Editing an antibody against UPF0251 protein SANA_04950

The target is UPF0251 protein SANA_04950 from Bacillota, or possibly one domain of it. Its sequence is: MPRPRKHRRIGQGPRFGAFGPDGHPDVENVILQLEEMESLRLMDLEHLDQQACAERMGISRTTFQRIYKIARQKVAESIIEGKRLLIEEACSCPQCQEKRNKSTRL

The binder is an antibody Fv, numbered sequentially along each chain, and starts as: VH: QVQLQESGPGLVKPSQTLSLTCTVSAYSNFDEYAWNWIRQHPGKGLEWIGYINSDGKARYNPSLKSRVTISRDTSKNQFSLKLSSVTAADTAVYYCARYDENYGLASWGQGTTLTVSS VL: DIQMTQSPSSLSASVGDRVTITCRASQNLYMELAWYQQKPGKVPKPLIYSVSRLESGVPSRFSGSGSGTDFTLTISSLQPEDVATYFCHQTVDKHFTFGAGTKLELK

Folding the sequences together gives this model.
Amino acid sequence: MPRPRKHRRIGQGPRFGAFGPDGHPDVENVILQLEEMESLRLMDLEHLDQQACAERMGISRTTFQRIYKIARQKVAESIIEGKRLLIEEACSCPQCQEKRNKSTRL
Amino acid sequence: QVQLQESGPGLVKPSQTLSLTCTVSAYSNFDEYAWNWIRQHPGKGLEWIGYINSDGKARYNPSLKSRVTISRDTSKNQFSLKLSSVTAADTAVYYCARYDENYGLASWGQGTTLTVSS
Amino acid sequence: DIQMTQSPSSLSASVGDRVTITCRASQNLYMELAWYQQKPGKVPKPLIYSVSRLESGVPSRFSGSGSGTDFTLTISSLQPEDVATYFCHQTVDKHFTFGAGTKLELK
């Protein structure tokens, strides 16, 4: 990988860690990464254009588009298929990113 | 503001079936929540027994699954615990509690003591 | 099932001390970690939800932190009314699990 990985910046963390029906704690989980949640906030709540969103997050516009697409797909999956949306708080420090890189051998 | 209250016999003989009922306050959206039983042995920590979900399907602590049944009566805003073949080891305070997706086990009953005495 | 390990199992501290209680899970809990306070002879009371969010009416000397599998409850300046057993609790898996508890006493 010759291109260096950009450090993502994320605004305020979520108020709640899970979204789903109160009566169904036993459904499958959909994991929403913090950067995926942030992409939704910047685009759909703050109504920034994609370039401004990418700049706020410290990433390329192309990377932002991929994150945002995945985020919308996860929200749709949780709503349509009745799954529980769990927010994963991603640490952005170098040690946390190195640990994530080791664990993502899929 | 939801209120929960446990009721039961207080004393049960070994080998019998323990039966407890939790009554939930009106206007609780009873059908929209998962309802839990938790117990606490004397001087010990909390043990999750199980819950019944809004479809009426129950999930149980694997260590108790063979002996436990949780059921509900939505017309009475009640849910119940049956624990079969009790021994002295089932002596505990039994709590009912409502699961809230955002806040966890946010509302608890006061607890009812059950003694298994031979 | 998700195993929950609390440490220490008991602890004594003086009024004004900073107290730290830890909870370690056998797998990622995301933000689905809560803390409960049980004073002697009383029912457990919700203290913290979503790792770090204080329940209504909980004093600001209480705080929660952590991520992944490692979580901490902190009391910045211990008060006499904080004598209790503290439990962590996870709701990630369909089989909920409590930690064994940490009993906090005054010196």
């Amino acid at each position: 990988m010759p291109r260096p990985r950009k450090h993502r910046r994320i605004g305020q963390g979520p108020r709640f860690g899970a979204f789903g029906p109160d009566g169904h704690p036993d459904v499958e989980n959909v994991i929403l990464q913090l950067e995926e949640m942030e992409s939704l906030r910047l685009m759909d709540l703050e109504h920034l254009d994609q370039q401004a969103c990418a700049e706020r997050m410290g990433i390329s516009r192309t990377t932002f588009q991929r994150i945002y697409k995945i985020a919308r797909q996860k929200v749709a999956e949780s709503i349509i298929e009745g799954k529980r949306l769990l927010i994963e708080e991603a640490c952005s420090c170098p040690q946390c990113q190195e640990k994530r890189n080791k664990s993502t051998r899929l | 503001q939801v209120q929960l209250q446990e009721s039961g016999p207080g004393l049960v003989k070994p080998s019998q079936t323990l039966s407890l009922t939790c009554t939930v306050s009106a206007y609780s959206n009873f059908d929209e929540y998962a309802w839990n039983w938790i117990r606490q042995h004397p001087g010990k920590g909390l043990e999750w027994i199980g819950y019944i979900n809004s479809d009426g399907k129950a999930r149980y602590n694997p260590s108790l699954k063979s002996r436990v049944t949780i059921s509900r009566d939505t017309s009475k805003n009640q849910f119940s615990l049956k624990l079969s073949s009790v021994t002295a080891a089932d002596t505990a305070v039994y709590y009912c509690a409502r699961y809230d997706e955002n806040y966890g086990l946010a509302s608890w009953g006061q607890g009812t003591t059950l003694t298994v005495s031979s | 099932d998700i195993q929950m390990t609390q440490s220490p199992s008991s602890l004594s501290a003086s009024v004004g001390d900073r107290v730290t209680i830890t909870c370690r899970a056998s797998q990622n809990l995301y933000m689905e970690l809560a803390w409960y306070q049980q004073k002697p002879g009383k029912v457990p009371k919700p203290l913290i939800y979503s790792v770090s969010r204080l329940e209504s009416g909980v004093p600001s000397r209480f705080s929660g932190s952590g991520s992944g599998t490692d979580f901490t409850l902190t009391i910045s300046s211990l008060q006499p009314e904080d004598v209790a057993t503290y439990f962590c609790h996870q709701t990630v898996d369909k089989h909920f699990t409590f930690g064994a508890g940490t009993k906090l006493e005054l010196k």

The site comprises a target loop spanning Pro14 to Asp26, strand residues including Ile31, Arg84 and Leu86, and their neighbours. All structures and binding changes here are computed predictions, not experimental observations. Each mutant is compared with the parent sequence, the best design up to that point.

1. Q: What follows from changing light-chain tyrosine 30 to asparagine, tyrosine 49 to aspartate and phenylalanine 96 to alanine? These rings touch the target at Ile31, Leu86 and Glu88, at Phe16, and at Pro25, respectively.

A: The combination is predicted to be severely damaging, and no reliable pose emerges. Losing three aromatic surfaces probably costs too much packing, though no single edit can be blamed.

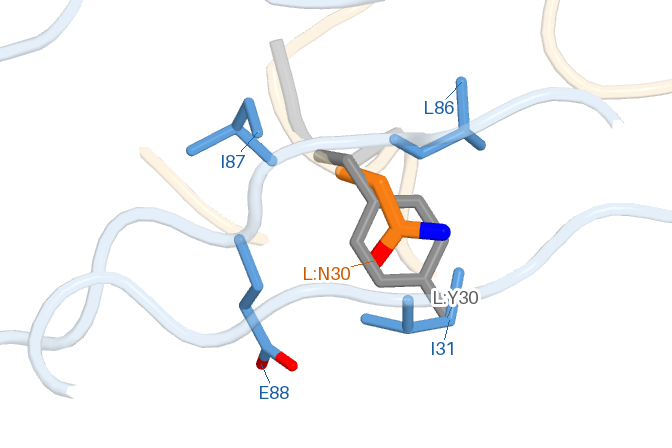
Light-chain tyrosine 30 to asparagine is overlaid on the parent's pose near Ile31, Leu86 and Glu88, with the old side chain gray, the new orange and target residues blue. Here and below, any dashes link polar atoms that lie close in one sampled model; the discussion ignores those that don't recur across predictions.

2. Q: How does heavy-chain alanine 34 to tyrosine fare? This CDR-H1 alanine lies against target Gly23 and Pro25 and shares a backbone hydrogen bond with Asp22.

A: The edit is predicted to impair binding. The antibody adopts a different pose, with the tyrosine only grazing target Ser60, which suggests the ring cannot fit where the methyl group sat.

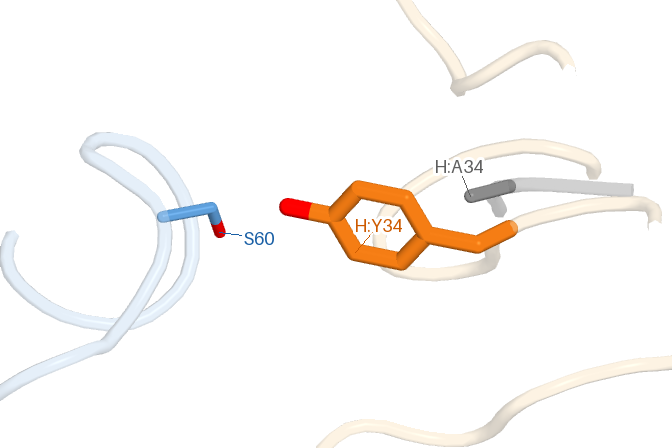
Heavy-chain alanine 34 to tyrosine appears near target Ser60, with the parent overlaid on the new pose.

3. Q: What about heavy-chain asparagine 53 to phenylalanine, in CDR-H2? The asparagine hydrogen-bonds to target Asp26.

A: The predicted effect is strongly negative, leaving no dependable pose. Phenylalanine cannot donate that hydrogen bond, and its bulk may also crowd the target loop.

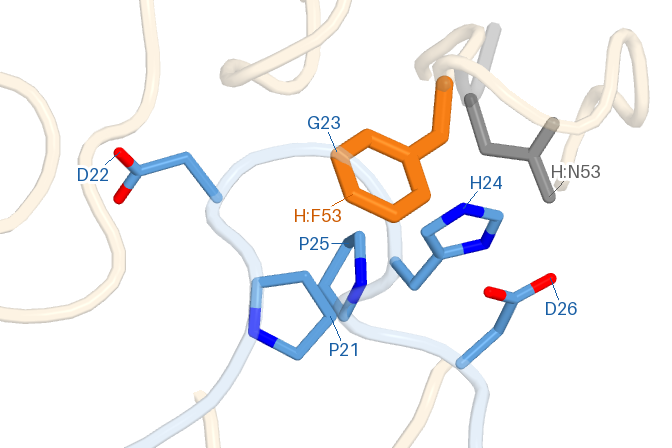
Heavy-chain asparagine 53 to phenylalanine is overlaid on the parent's pose beside target Pro21 to Asp26.

4. Q: What does heavy-chain aspartate 100 to serine do? This CDR-H3 residue sits close to target Asp22, which is also negatively charged.

A: The modelled interface improves, and this mutant becomes the parent sequence. Serine scarcely contacts Asp22, so the likely benefit is relief of repulsion. Heavy-chain Asn102 gains hydrogen bonds to the target backbone at Gly17 and Ala18, although heavy-chain Ala34 loses its bond to Asp22 and Glu101 loses some packing.

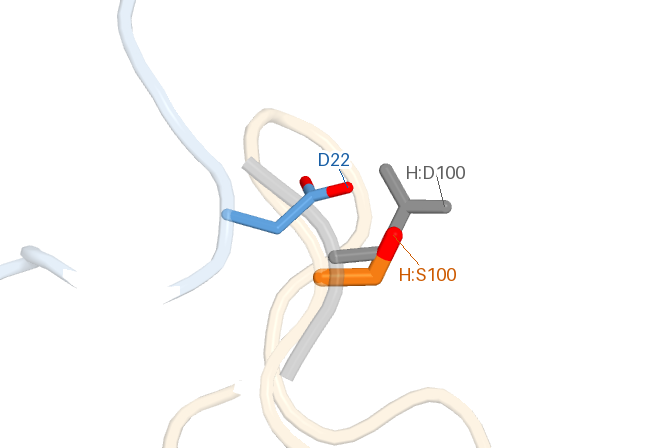
Heavy-chain aspartate 100 to serine is shown with target Asp22.

5. Q: How does heavy-chain asparagine 53 to valine compare? The asparagine still hydrogen-bonds to target Asp26.

A: It is predicted to be harmful. Valine rests on target His24 instead, and neighbouring heavy-chain Ser54 loses its hold on Gly23. Since a small nonpolar residue also falls short, the polar bond seems to matter beyond size alone.

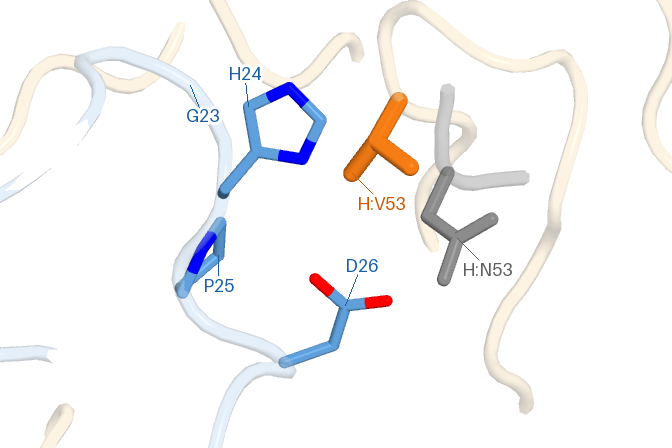
Heavy-chain asparagine 53 to valine is shown beside target Gly23 to Asp26.

6. Q: What comes of heavy-chain serine 54 to asparagine, with light-chain tyrosine 30 to leucine and tyrosine 49 to valine? The serine hydrogen-bonds to target Gly23 and His24, Tyr30 touches target Ile31 and Glu88, and Tyr49 now has no stable contact.

A: The modelled interface deteriorates sharply, and the antibody cannot be placed with confidence. Disturbing both chains' contacts at once may be responsible, but the edits cannot be separated.

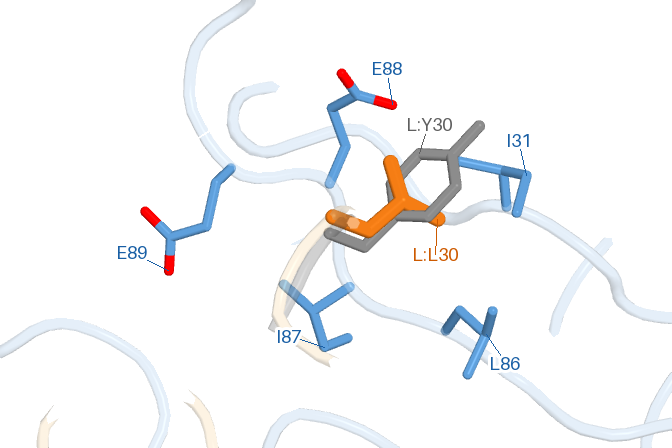
Light-chain tyrosine 30 to leucine is overlaid on the parent's pose near target Ile31 and Leu86 to Glu89.

7. Q: What happens with heavy-chain asparagine 53 to tryptophan and aspartate 55 to leucine, plus light-chain arginine 53 to glutamine? The asparagine bonds to target Asp26, the aspartate touches His24, and the arginine hydrogen-bonds to the backbone of Pro14 and Arg15.

A: Together they are predicted to impair binding greatly, with no trustworthy pose. This fits the earlier replacements of heavy-chain Asn53, though the other edits may contribute.

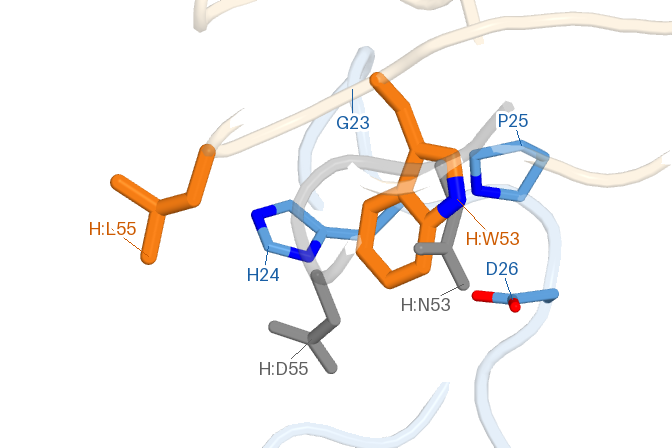
Heavy-chain asparagine 53 to tryptophan and aspartate 55 to leucine are shown beside target Gly23 to Asp26.

8. Q: What is the effect of heavy-chain serine 54 to leucine and aspartate 55 to lysine, with light-chain phenylalanine 96 to histidine? The serine bonds to target Gly23 and His24, the aspartate touches His24, and the phenylalanine meets Pro25.

A: The predicted effect is negative. All three positions keep their partners, and leucine retains the backbone bond to Gly23, but the hydrogen bond to His24 disappears. That loss is a plausible cause, though untested alone.

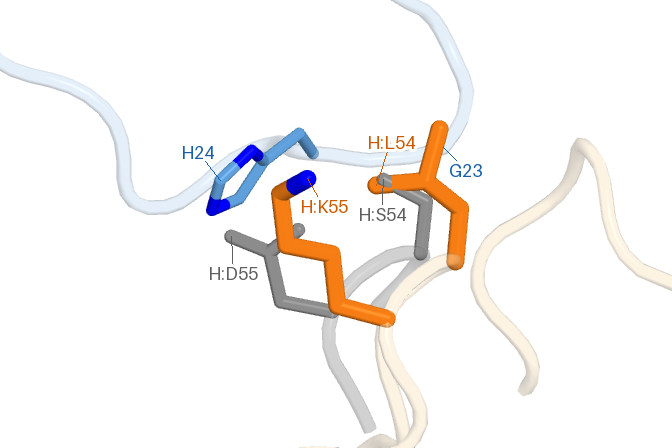
Heavy-chain serine 54 to leucine and aspartate 55 to lysine are shown with target Gly23 and His24.

9. Q: Where does heavy-chain tyrosine 51 to proline lead? This CDR-H2 ring lies against target Pro25 and Asp26.

A: The edit is predicted to be damaging. Proline makes no lasting target contact, probably because it lacks the reach, and it may also strain the antibody's backbone.

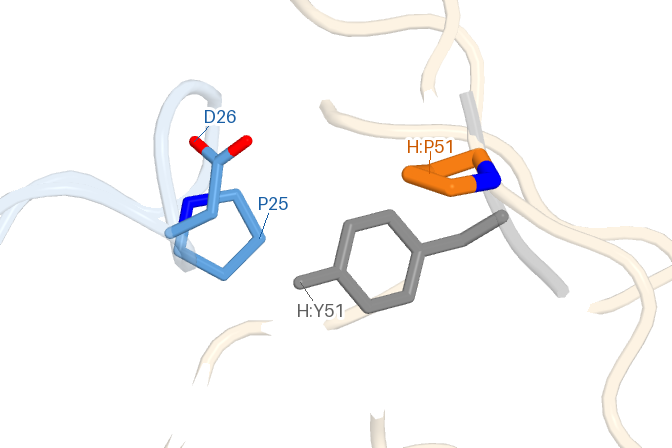
Heavy-chain tyrosine 51 to proline is shown with target Pro25 and Asp26.

10. Q: What about heavy-chain glutamate 101 to isoleucine, in CDR-H3? The glutamate forms a salt bridge with target Arg84, touches Ala18 and Asp22, and hydrogen-bonds to Asp22 through its backbone.

A: It is predicted to improve binding greatly and is carried forward. Isoleucine keeps the backbone bond and nestles against target Ala18, Phe19, Gly20 and Arg84. Nonpolar packing, with one less negative charge beside Asp22, apparently outweighs the salt bridge.

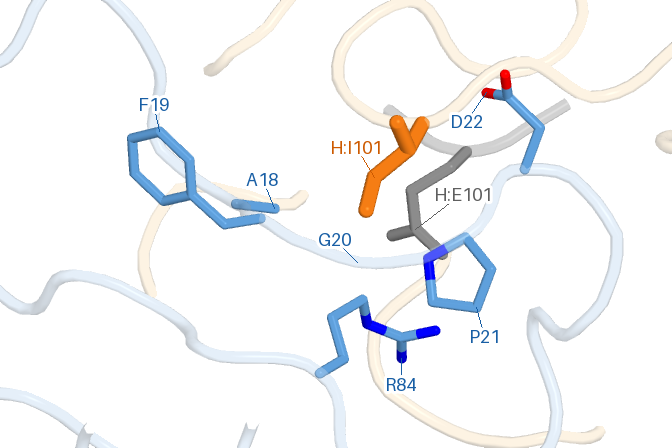
Heavy-chain glutamate 101 to isoleucine is shown with target Ala18 to Asp22 and Arg84.

11. Q: How does heavy-chain tyrosine 33 to glycine fare alongside light-chain glutamate 32 to leucine and tyrosine 49 to tryptophan? Tyr33 touches target Asp22, Glu32 touches target Leu86, and Tyr49, in the framework, has no consistent partner.

A: The set is predicted to be advantageous, and all three edits enter the parent sequence. Leucine contacts target Ala18 and Leu86, tryptophan reaches Phe16, and glycine just brushes Gly23. Heavy-chain Tyr99 gains a hydrogen bond to Arg84, while light-chain Arg53 loses one to Pro14. Added hydrophobic contact may explain the gain, but the credit belongs to the group.

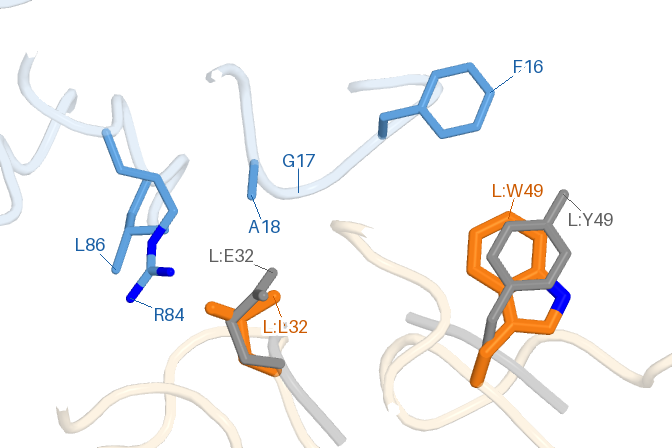
Light-chain glutamate 32 to leucine and tyrosine 49 to tryptophan are shown with target Phe16, Ala18, Arg84 and Leu86.

12. Q: What does heavy-chain alanine 34 to tyrosine do in this parent, where glycine precedes it? The alanine still touches target Gly23 and Pro25.

A: It is predicted to be very harmful. Tyrosine touches Gly23 and bonds to the target's His24 backbone, but the pose shifts: heavy-chain Tyr51 leaves Pro25 and Asp26, and heavy-chain Glu32 loses its bond to Gly23. Again, the space seems too tight for a ring.

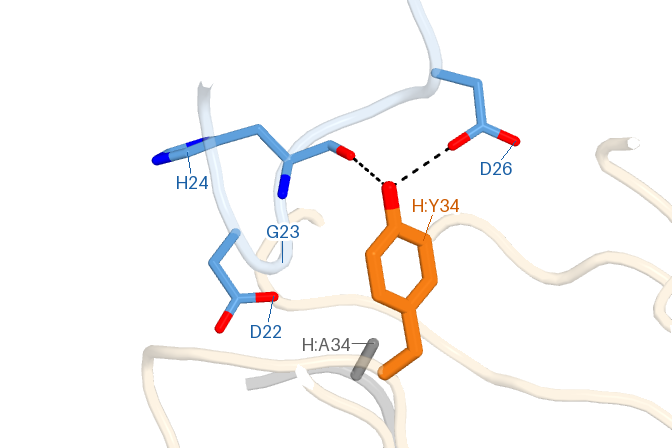
Heavy-chain alanine 34 to tyrosine appears near target Asp22, Gly23, His24 and Asp26, with the parent overlaid on the new pose.

13. Q: What follows from heavy-chain tyrosine 99 to leucine? This CDR-H3 tyrosine lies against target Asp22 and Pro25 and hydrogen-bonds to Arg84.

A: The modelled interface deteriorates markedly. Leucine keeps only the Pro25 contact, and heavy-chain Glu32 loses its Gly23 bond and ends up near the like-charged Asp22. The ring and hydroxyl probably help tie the target's loop and strand to the antibody together.

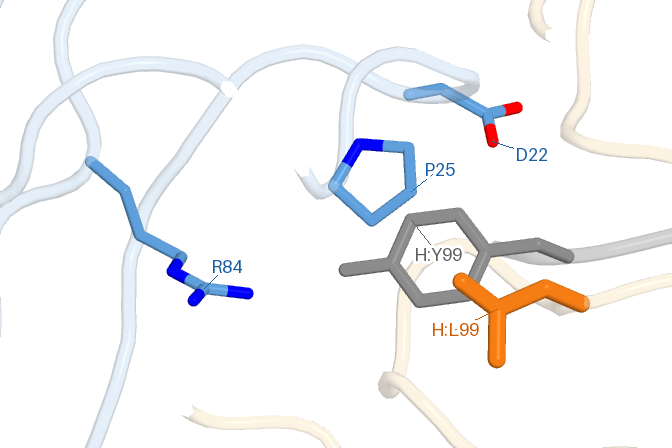
Heavy-chain tyrosine 99 to leucine is shown with target Asp22, Pro25 and Arg84.

14. Q: How does light-chain tyrosine 30 to phenylalanine compare? This CDR-L1 residue rests on target Ile31, Leu86 and Glu88.

A: The edit is predicted to be tolerated, with little change, and the parent stays. Phenylalanine keeps all three contacts, so the hydroxyl appears dispensable.

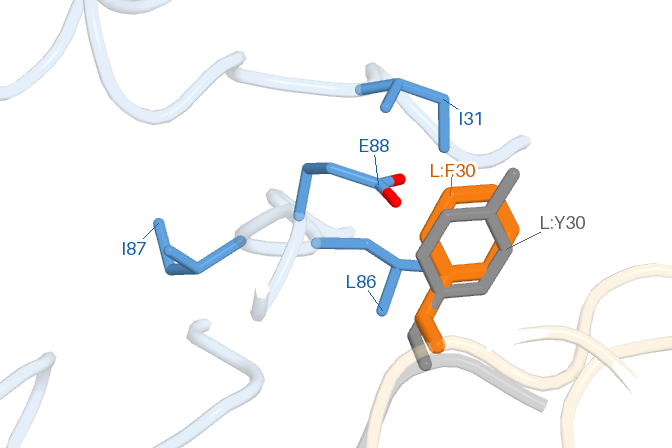
Light-chain tyrosine 30 to phenylalanine is shown with target Ile31 and Leu86 to Glu88.

15. Q: What comes of heavy-chain glutamate 32 to alanine? This CDR-H1 residue shares a backbone hydrogen bond with target Gly23.

A: The predicted effect is about neutral, and the edit is not kept. Alanine makes the same bond, suggesting that the side chain contributes little.

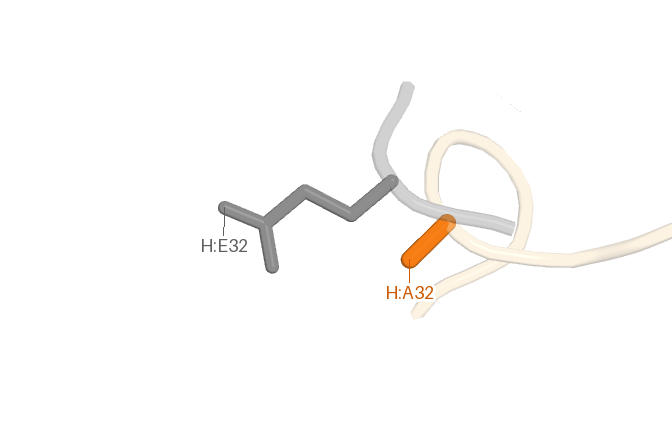
Heavy-chain glutamate 32 to alanine is shown, with no target residue near enough to draw.

16. Q: What happens with light-chain threonine 91 to aspartate, in CDR-L3? The threonine's backbone hydrogen-bonds to target Arg84.

A: It is predicted to be harmless but no real gain, so the parent is retained. The backbone bond persists and no salt bridge forms, presumably because the side chain is out of the arginine's reach.

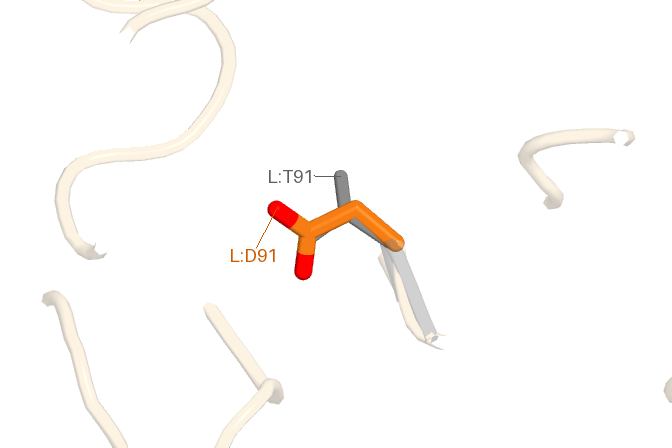
Light-chain threonine 91 to aspartate appears with the parent overlaid on the new pose and no target residue near enough to draw.

The best design overall is mutant 11, with a confidently modelled interface and far better predicted binding than the start. It carries heavy-chain Gly33, Ser100 and Ile101 and light-chain Leu32 and Trp49: VH: QVQLQESGPGLVKPSQTLSLTCTVSAYSNFDEGAWNWIRQHPGKGLEWIGYINSDGKARYNPSLKSRVTISRDTSKNQFSLKLSSVTAADTAVYYCARYSINYGLASWGQGTTLTVSS VL: DIQMTQSPSSLSASVGDRVTITCRASQNLYMLLAWYQQKPGKVPKPLIWSVSRLESGVPSRFSGSGSGTDFTLTISSLQPEDVATYFCHQTVDKHFTFGAGTKLELK

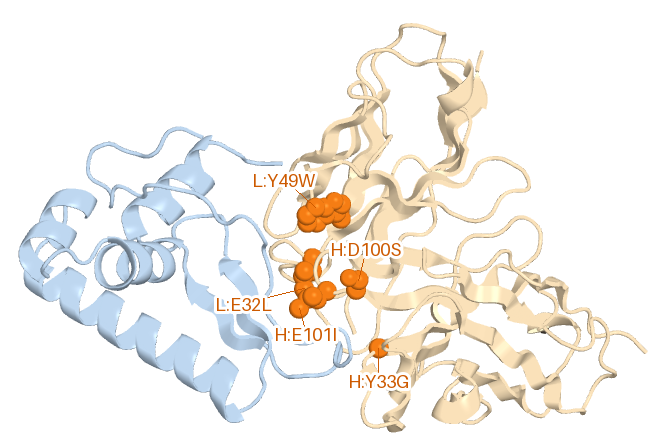
The final complex shows the target in pale blue, the binder in pale orange and the changed side chains as orange spheres.

For this target, the predictions favor uncharged residues at heavy-chain 100 and 101 near Asp22, with a hydrophobic side chain at 101 against Ala18 to Gly20. They favor keeping heavy-chain 34 small, Tyr51 on Pro25, Asn53 bonded to Asp26 and Tyr99 bonded to Arg84. On the light chain, either tyrosine or phenylalanine suits position 30 over Ile31 and Leu86. Light-chain Leu32 and Trp49 and heavy-chain Ser54 are supported only by combined edits. Heavy-chain 32 and light-chain 91 bond through their backbones and appear more permissive. The predictions weigh against acidic CDR-H3 side chains beside Asp22, bulk at heavy-chain 34, nonpolar replacements for heavy-chain Asn53, and removing the rings that rest on Pro25.